# Mutating a minibinder against Stonin-2

An isoleucine on a β-strand stood out at this site on human Stonin-2 (STON2), its branched hydrocarbon side chain set among arginines, glutamates and other polar residues. The binder was an 81-residue miniprotein. All structures here were generated by a model, and all effects on binding were predicted from them, not measured.

Target sequence: EEEITVDVRDEFSGIVSKGDNQILQHHVLTRIHILSFLSGLAECRLGLNDILVKGNEIVLRQDIMPTTTTKWIKLHECRFHGCVDEDVFHNSRVILFNPLDACRFELMRFRTVFAEKTLPFTLRTATSVNGAEVEVQSWLRMSTGFSANRDPLTQVPCENVMIRYPVPSEWVKNFRRESVLGEKSLKAKVNRGASFGSTSVSGSEPVMRVTLGTAKYEHAFNSIVWRINRLPDKNSASGHPHCFFCHLELGSDREVPSRFANHVNVEFSMPTTSASKASVRSISVEDKTDVRKWVNYSAHYSYQVALGSIW

Starting binder: ETKTVKLKVEGMDKPSREAFRDAMEILEALSKLPGVESVRVFIEDGTVYVIYDPSKTSPEEIIKAIEEAGFKAELVSVEEK

In silico complex, binder last:
Amino acid sequence: EEEITVDVRDEFSGIVSKGDNQILQHHVLTRIHILSFLSGLAECRLGLNDILVKGNEIVLRQDIMPTTTTKWIKLHECRFHGCVDEDVFHNSRVILFNPLDACRFELMRFRTVFAEKTLPFTLRTATSVNGAEVEVQSWLRMSTGFSANRDPLTQVPCENVMIRYPVPSEWVKNFRRESVLGEKSLKAKVNRGASFGSTSVSGSEPVMRVTLGTAKYEHAFNSIVWRINRLPDKNSASGHPHCFFCHLELGSDREVPSRFANHVNVEFSMPTTSASKASVRSISVEDKTDVRKWVNYSAHYSYQVALGSIW
Amino acid sequence: ETKTVKLKVEGMDKPSREAFRDAMEILEALSKLPGVESVRVFIEDGTVYVIYDPSKTSPEEIIKAIEEAGFKAELVSVEEK
Repeated sequence: EEEITVDVRDEFSGIVSKGDNQILQHHVLTRIHILSFLSGLAECRLGLNDILVKGNEIVLRQDIMPTTTTKWIKLHECRFHGCVDEDVFHNSRVILFNPLDACRFELMRFRTVFAEKTLPFTLRTATSVNGAEVEVQSWLRMSTGFSANRDPLTQVPCENVMIRYPVPSEWVKNFRRESVLGEKSLKAKVNRGASFGSTSVSGSEPVMRVTLGTAKYEHAFNSIVWRINRLPDKNSASGHPHCFFCHLELGSDREVPSRFANHVNVEFSMPTTSASKASVRSISVEDKTDVRKWVNYSAHYSYQVALGSIW
Repeated sequence: ETKTVKLKVEGMDKPSREAFRDAMEILEALSKLPGVESVRVFIEDGTVYVIYDPSKTSPEEIIKAIEEAGFKAELVSVEEK
């Protein structure tokens, strides 16, 4: 009947190292949305695991606060919807607000930091350019250090994993040509599903192989895209990688860059968890005792794996 | 070394808006008392936990500070750590 839902969404972005994916730089943006169905004038109080209340906490009505969390986070650059009493937040770090009825809205946002030392998986990538031939290989392994004390194969899943390998514009021009001199068809035997034998100059579609998911060139991203629906997969094993391989053969080495792109883009979501360990410690609604209270967590990750960057 | 005192503050069985305001006043009063390291106020039942340095203050001084702020507090227990 009467209810309030709090959605906590973290957005991780950053840059990680080539081999072991050490986090070189990052930030997390957390957005909190409210959807409420409350009668009358509703006055709500929300308490987060804000480090500034550690040691000086007013405990509201605790219906959903995690009893075992010891994590406290720093909230930077807080921005609030106009329904929030910012003076109360300044003085107490409690978010006091009168929600918009039956309308999902962003209550607040803030910046914070990633709570773990490692990401859920690592992506090691090796590239080579030799004349008109380009090879890209990646090894994806589930991390042993994510969510400390957990078997990496039982972690909260990463969903809709997308790994994008940017393709230089020079190579894209070669992909779009209609004609190939017929003599090149022998080199393309491995990928015979493609339309070889055309009269276009240079290039053929990449030969791509994966041990999990799918890979293809996607013009929307100007990239070769490796997509994995869910990690860990039933075939994931500790220490055993999921692999990506790509081989390109271009028609002329004069149009081939001396090296592959400087980065690979990784993107995925994790339901039911937060990247920062941002959490709701308490929710109360003034003068109401029978309010159903829901808290949902989700995280979205979008970062770059540096391939040759000096950063 | 620190100790924890558990107190019960009377009068917190009132509308939560008023109880919240009282909790803020209790926090402010105790923040001024040397030796108080941590305060947690449970507004639903008036329970207050104070972590303090016994070389600088005592449960009696903590209660006195709360009483000077206009609230009545009873000692429930004292624990080391």

Each candidate was made by mutating the incumbent, the best binder up to that point.

## 1. K6->E

K6->E, on the binder's first strand, left the candidate as poor by the score as the starting design. Neither could be placed reliably on the target, so the charge reversal had no contacts to interpret. The start remained the incumbent.

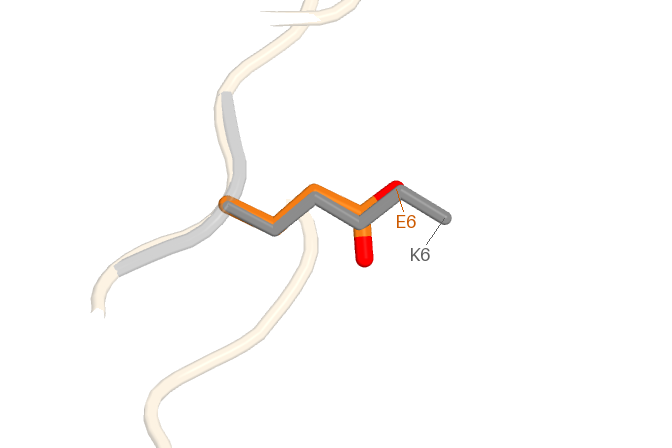
K6->E, with the old binder overlaid on the new pose, the old side chain gray and the new orange; target residues, blue in close-ups, were too distant to draw. The close-ups each come from a single predicted structure, whose polar contacts are dashed; the text counts only contacts that most of the models share.

## 2. S16->T, F20->W, E37->K

With S16->T, F20->W and E37->K, predicted affinity rose sharply. A credible binding mode emerged, in which binder W20, on the first helix, lay against target R45 and I58. A broad indole ring can cover both an isoleucine and the flat end of an arginine, which may explain the gain. Binder K37, on the second strand, only grazed target N56, and loop residue T16 made no lasting contact. No mutation was tested alone, and all three entered the new incumbent.

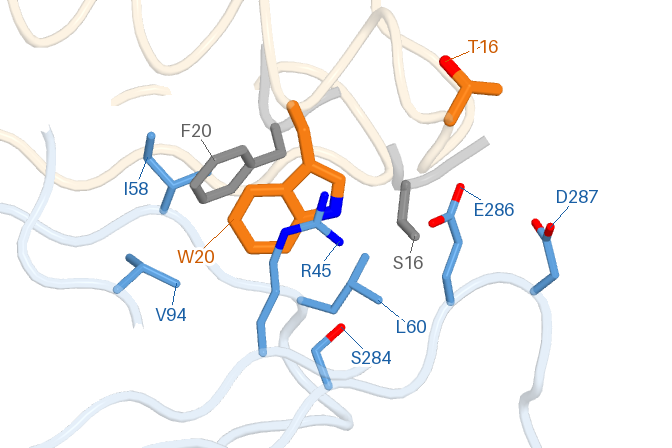
F20->W and S16->T, with target residues including R45, I58, L60 and E286.

## 3. E1->K

E1->K probably weakened the modelled interaction and was not kept. The binder's first residue had no stable contact with either charge. Elsewhere, binder P15 left target L60 and binder R17 lost its salt bridge to target E43, while binder T16, W20 and I43 gained packing on target E286, V94 and I58, respectively. How the terminus caused these shifts was unclear.

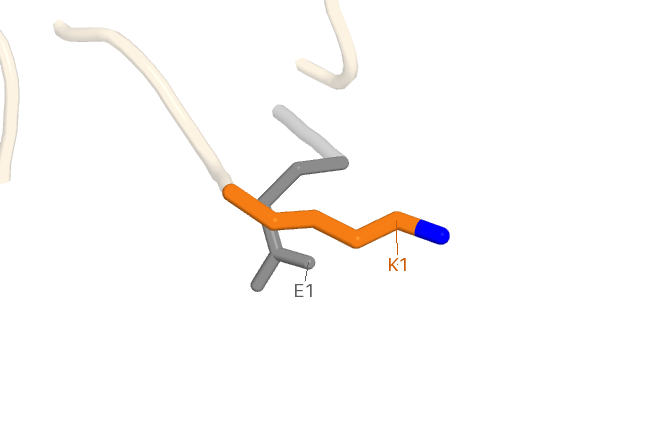
E1->K, with no target residue near enough to draw.

## 4. W20->Y, L27->Y, F42->Y

W20->Y, L27->Y and F42->Y left predicted affinity about level, and the incumbent stayed. Binder Y20 still met target R45 and I58, and Y42, on the binder's second strand, still met target V59 and R61, suggesting that similar rings could substitute here. On the helix, binder Y27 kept target N56 but lost I58. Binder I43 gained packing on target I58 and V59, perhaps compensating, while binder P15 lost target L60.

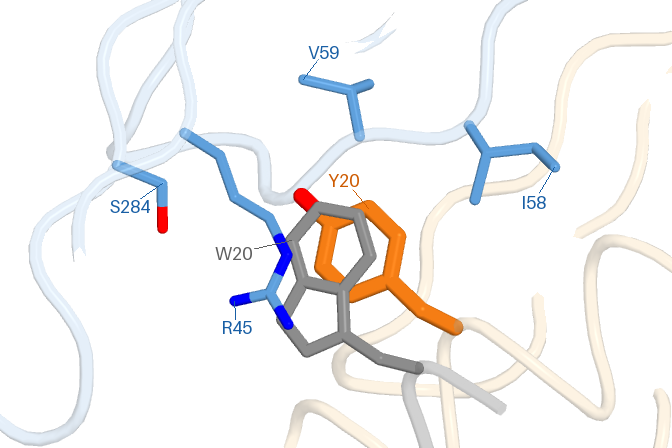
W20->Y beside target R45, I58, V59 and S284.

## 5. E1->K, R17->K, L27->M

Together, E1->K, R17->K and L27->M were expected to enhance affinity, and this candidate became the incumbent. On the helix, binder R17 had formed salt bridges with target E43 and E286 but sat near the positive target R45. K17 paired with and rested against E286, without that repulsion. Binder M27 retained leucine's contacts with target N56 and I58 and added E57, plausibly through its longer, flexible chain. Either mutation could have helped, while binder K1 stayed off the interface.

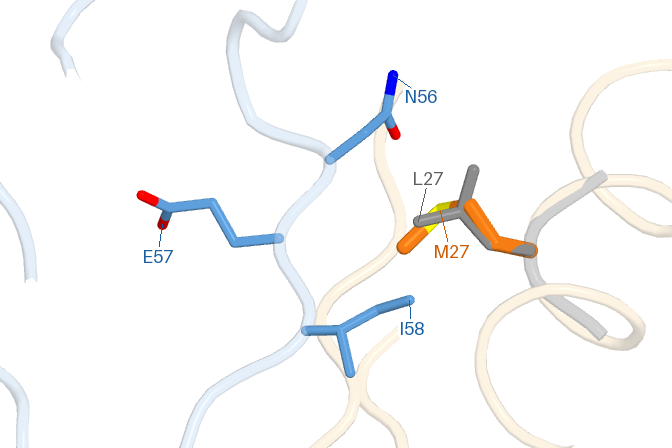
L27->M beside target N56, E57 and I58.

## 6. M24->L

M24->L made predicted affinity fall steeply and was dropped. Binder M24, on the helix, had rested against target I58, but with leucine no reliable complex emerged. Leucine's branching close to the backbone may have fitted poorly against the isoleucine, although no contacts were available to confirm this.

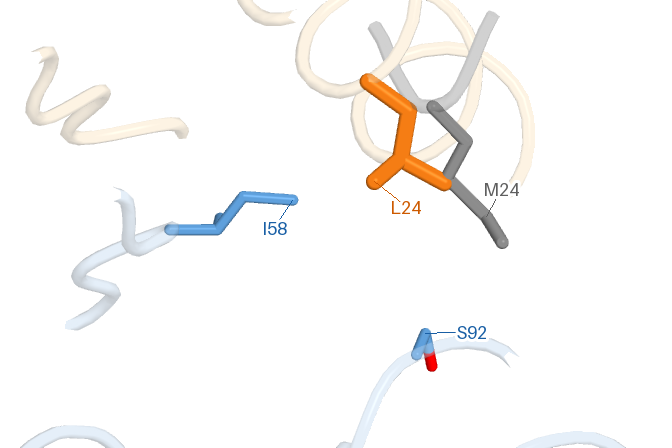
M24->L near target I58 and S92.

## 7. M24->Y

M24->Y was inferior by the score, so methionine stayed. The tyrosine still reached target I58, but binder V39 lost its backbone hydrogen bond to target G55, and binder P15 left target L60. New packing by binder T16 on target E286, and binder I43 on target I58 and V59, apparently did not compensate. The larger ring may have shifted the binder's seating.

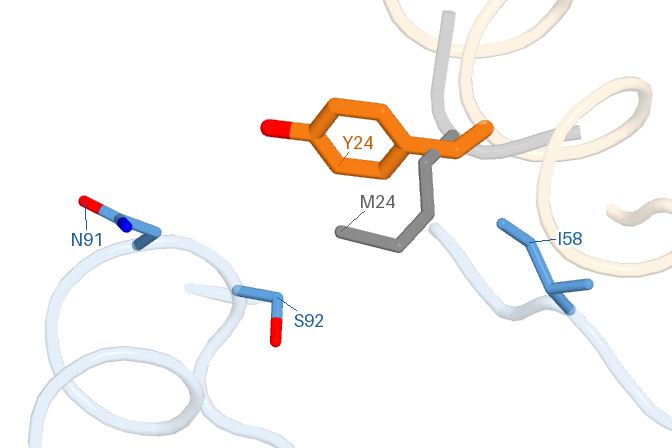
M24->Y near target I58, N91 and S92.

## 8. K6->E, K14->G, E25->K

After K6->E, K14->G and E25->K, the modelled interaction was essentially unchanged, and the incumbent held. These strand, loop and helix positions made no persistent target contact before or after. Binder T47 gained a hydrogen bond to target R61, possibly offsetting the one lost between binder V39 and target G55.

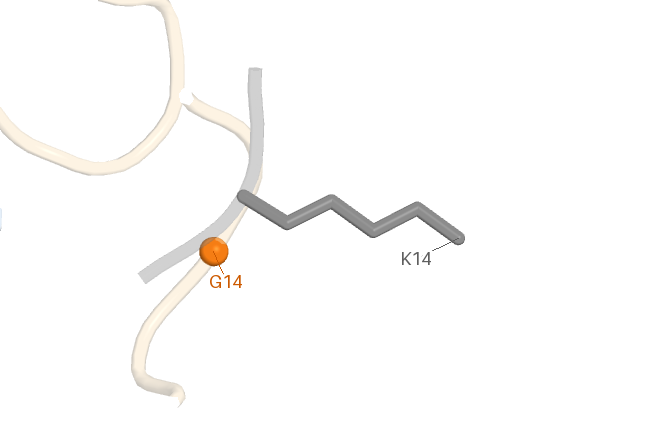
K14->G, with no target residue within drawing range.

## 9. K17->R, W20->Y

K17->R with W20->Y made the modelled interaction much weaker, and neither was kept. Binder R17 traded lysine's salt bridge with target E286 for one with E43 and approached the like-charged target R45. Binder Y20 kept target I58 but left R45 for V94 and a hydrogen bond to S92. Binder P15, M27 and E44 also lost packing on target L60, E57 and R61, respectively. R17 and Y20 had coexisted harmlessly in candidate 4, so the penalty seemed to reflect this rearrangement more than either residue itself.

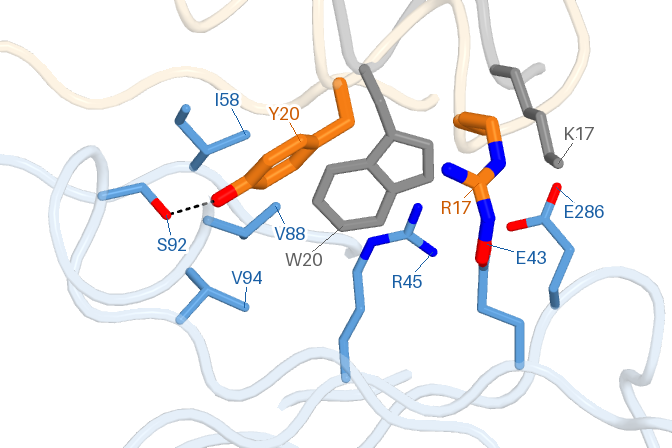
W20->Y and K17->R, with target residues including E43, R45, I58, S92, V94 and E286.

## 10. K6->E, K14->G, M24->R

K6->E, K14->G and M24->R roughly tied with the incumbent by the score and were not adopted. Binder E6 and G14 remained off the interface. Binder R24 only brushed target I58, and the backbone bond from binder V39 to target G55 disappeared. Close packing at position 24 thus appeared dispensable here, perhaps because arginine, like methionine, could bend to fit.

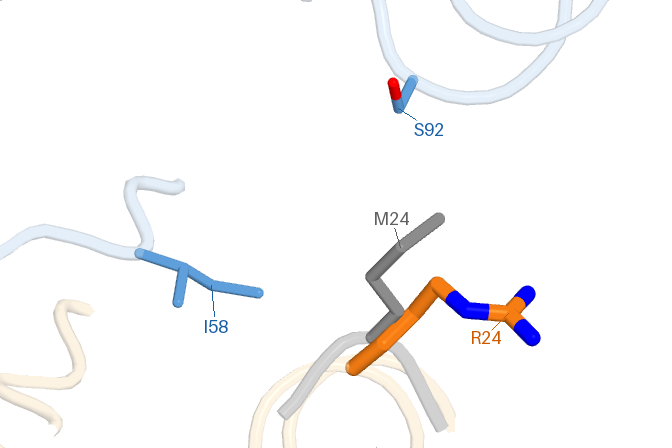
M24->R near target I58 and S92.

## 11. K6->E, K14->G, K17->R, S31->Q

K6->E, K14->G, K17->R and S31->Q raised predicted affinity slightly, and all four passed into the incumbent. Where lysine had paired only with target E286, binder R17 bridged both E43 and E286, now without crowding target R45. Binder P15 gained a backbone hydrogen bond to target D287, perhaps eased by the flexible glycine beside it. Binder G14 and helix residue Q31 just skimmed target L60 and N56, respectively, and binder E6 stayed clear. Credit could not be assigned to any one mutation.

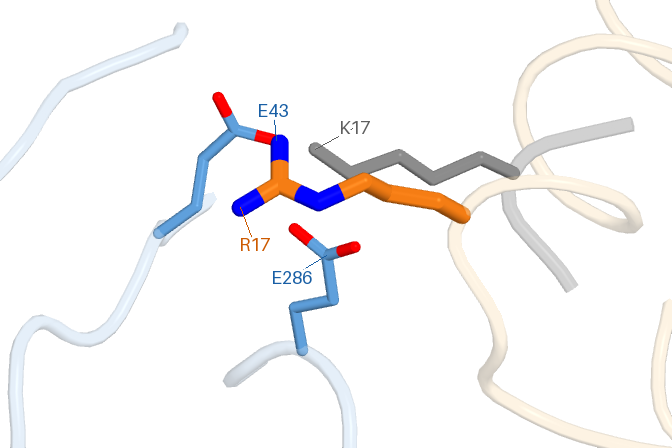
K17->R with target E43 and E286.

## 12. M24->Y, E25->K

With M24->Y and E25->K, predicted affinity hardly moved, and the incumbent was retained. Binder Y24 kept target I58, reached V94 and hydrogen-bonded to R45, while binder K25 found no partner. The added contacts brought no net benefit, but the contrast with candidate 7 suggested that tyrosine's cost depended on the surrounding sequence.

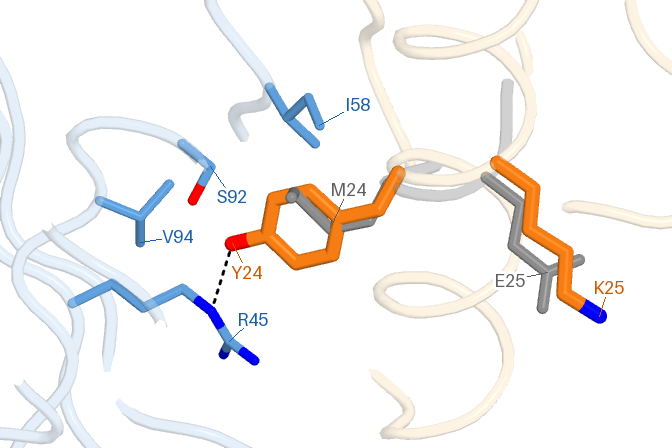
M24->Y and E25->K with target R45, I58, S92 and V94.

## 13. P15->Y, E25->K

P15->Y and E25->K were expected to reduce affinity slightly and were set aside. Binder Y15 still lay against target L60 but lacked proline's backbone bond to target D287, and binder W20 shifted from target S284 to V94. Proline's rigidity may have held the loop in register. Binder K25 again made no stable contact.

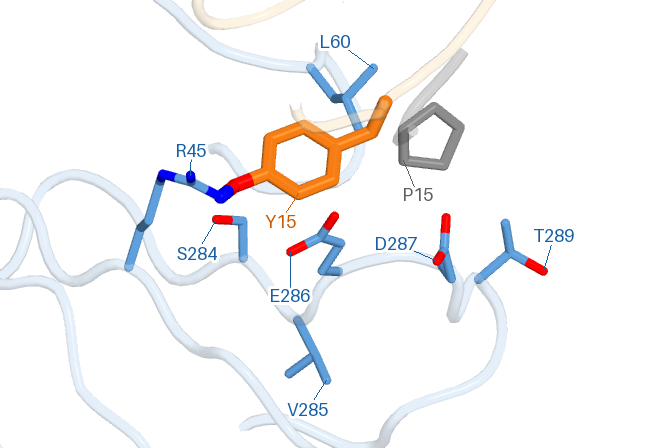
P15->Y with target residues including L60, S284, E286 and D287.

## 14. R21->E, E25->K, I43->Y

R21->E, E25->K and I43->Y left the modelled interaction about as strong as before, so the incumbent stood. The two helix positions stayed off the interface. Binder Y43, in a loop, kept the backbone bond to target V59 and contact with L60, adding packing on I58 and V59. Binder F42 and T47 also gained contacts with target I64 and R61, respectively. Losses may have cancelled these gains: binder R17 lost its salt bridge to target E286 and neared R45, while binder P15 and W20 let go of target D287 and S284.

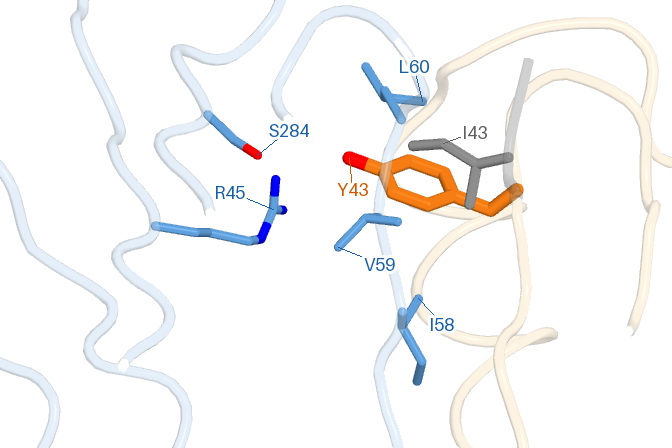
I43->Y with target R45, I58, V59, L60 and S284.

## The final design

Candidate 11 was the overall best, far superior to the start by the score, with a moderately confident predicted interface. It carried E1->K, K6->E, K14->G, S16->T, F20->W, L27->M, S31->Q and E37->K.

Final binder: KTKTVELKVEGMDGPTREAWRDAMEIMEALQKLPGVKSVRVFIEDGTVYVIYDPSKTSPEEIIKAIEEAGFKAELVSVEEK

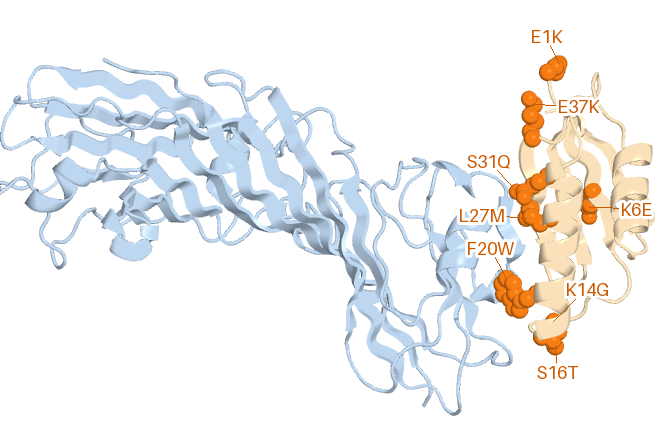
The final complex, with the target pale blue, the binder pale orange and side chains that differ from the start as orange spheres.

## What this target wanted

The predictions favored a binder that paired with the target's strand and covered its I58. Binder V39, V41 and I43 made backbone hydrogen bonds along target G55, E57 and V59, while nonpolar binder W20, A23, M24, M27 and V41 surrounded I58. The preferred designs had a large aromatic at position 20 that also reached target R45, and flexible methionines at 24 and 27.

Around that core, the favored model matched charges: binder R17 with target E43 and E286, binder R40 with target E57, and binder E44 and D45 with target R61. The ring of binder F42 covered target V59 and R61, and binder P15 held the loop against target L60 and D287.

The predictions argued strongly against leucine at binder position 24 and, less firmly, against tyrosine at 15 or 24, or a positive residue 17 crowding target R45. They gave no reason to add aromatic bulk at the cost of existing backbone bonds and salt bridges.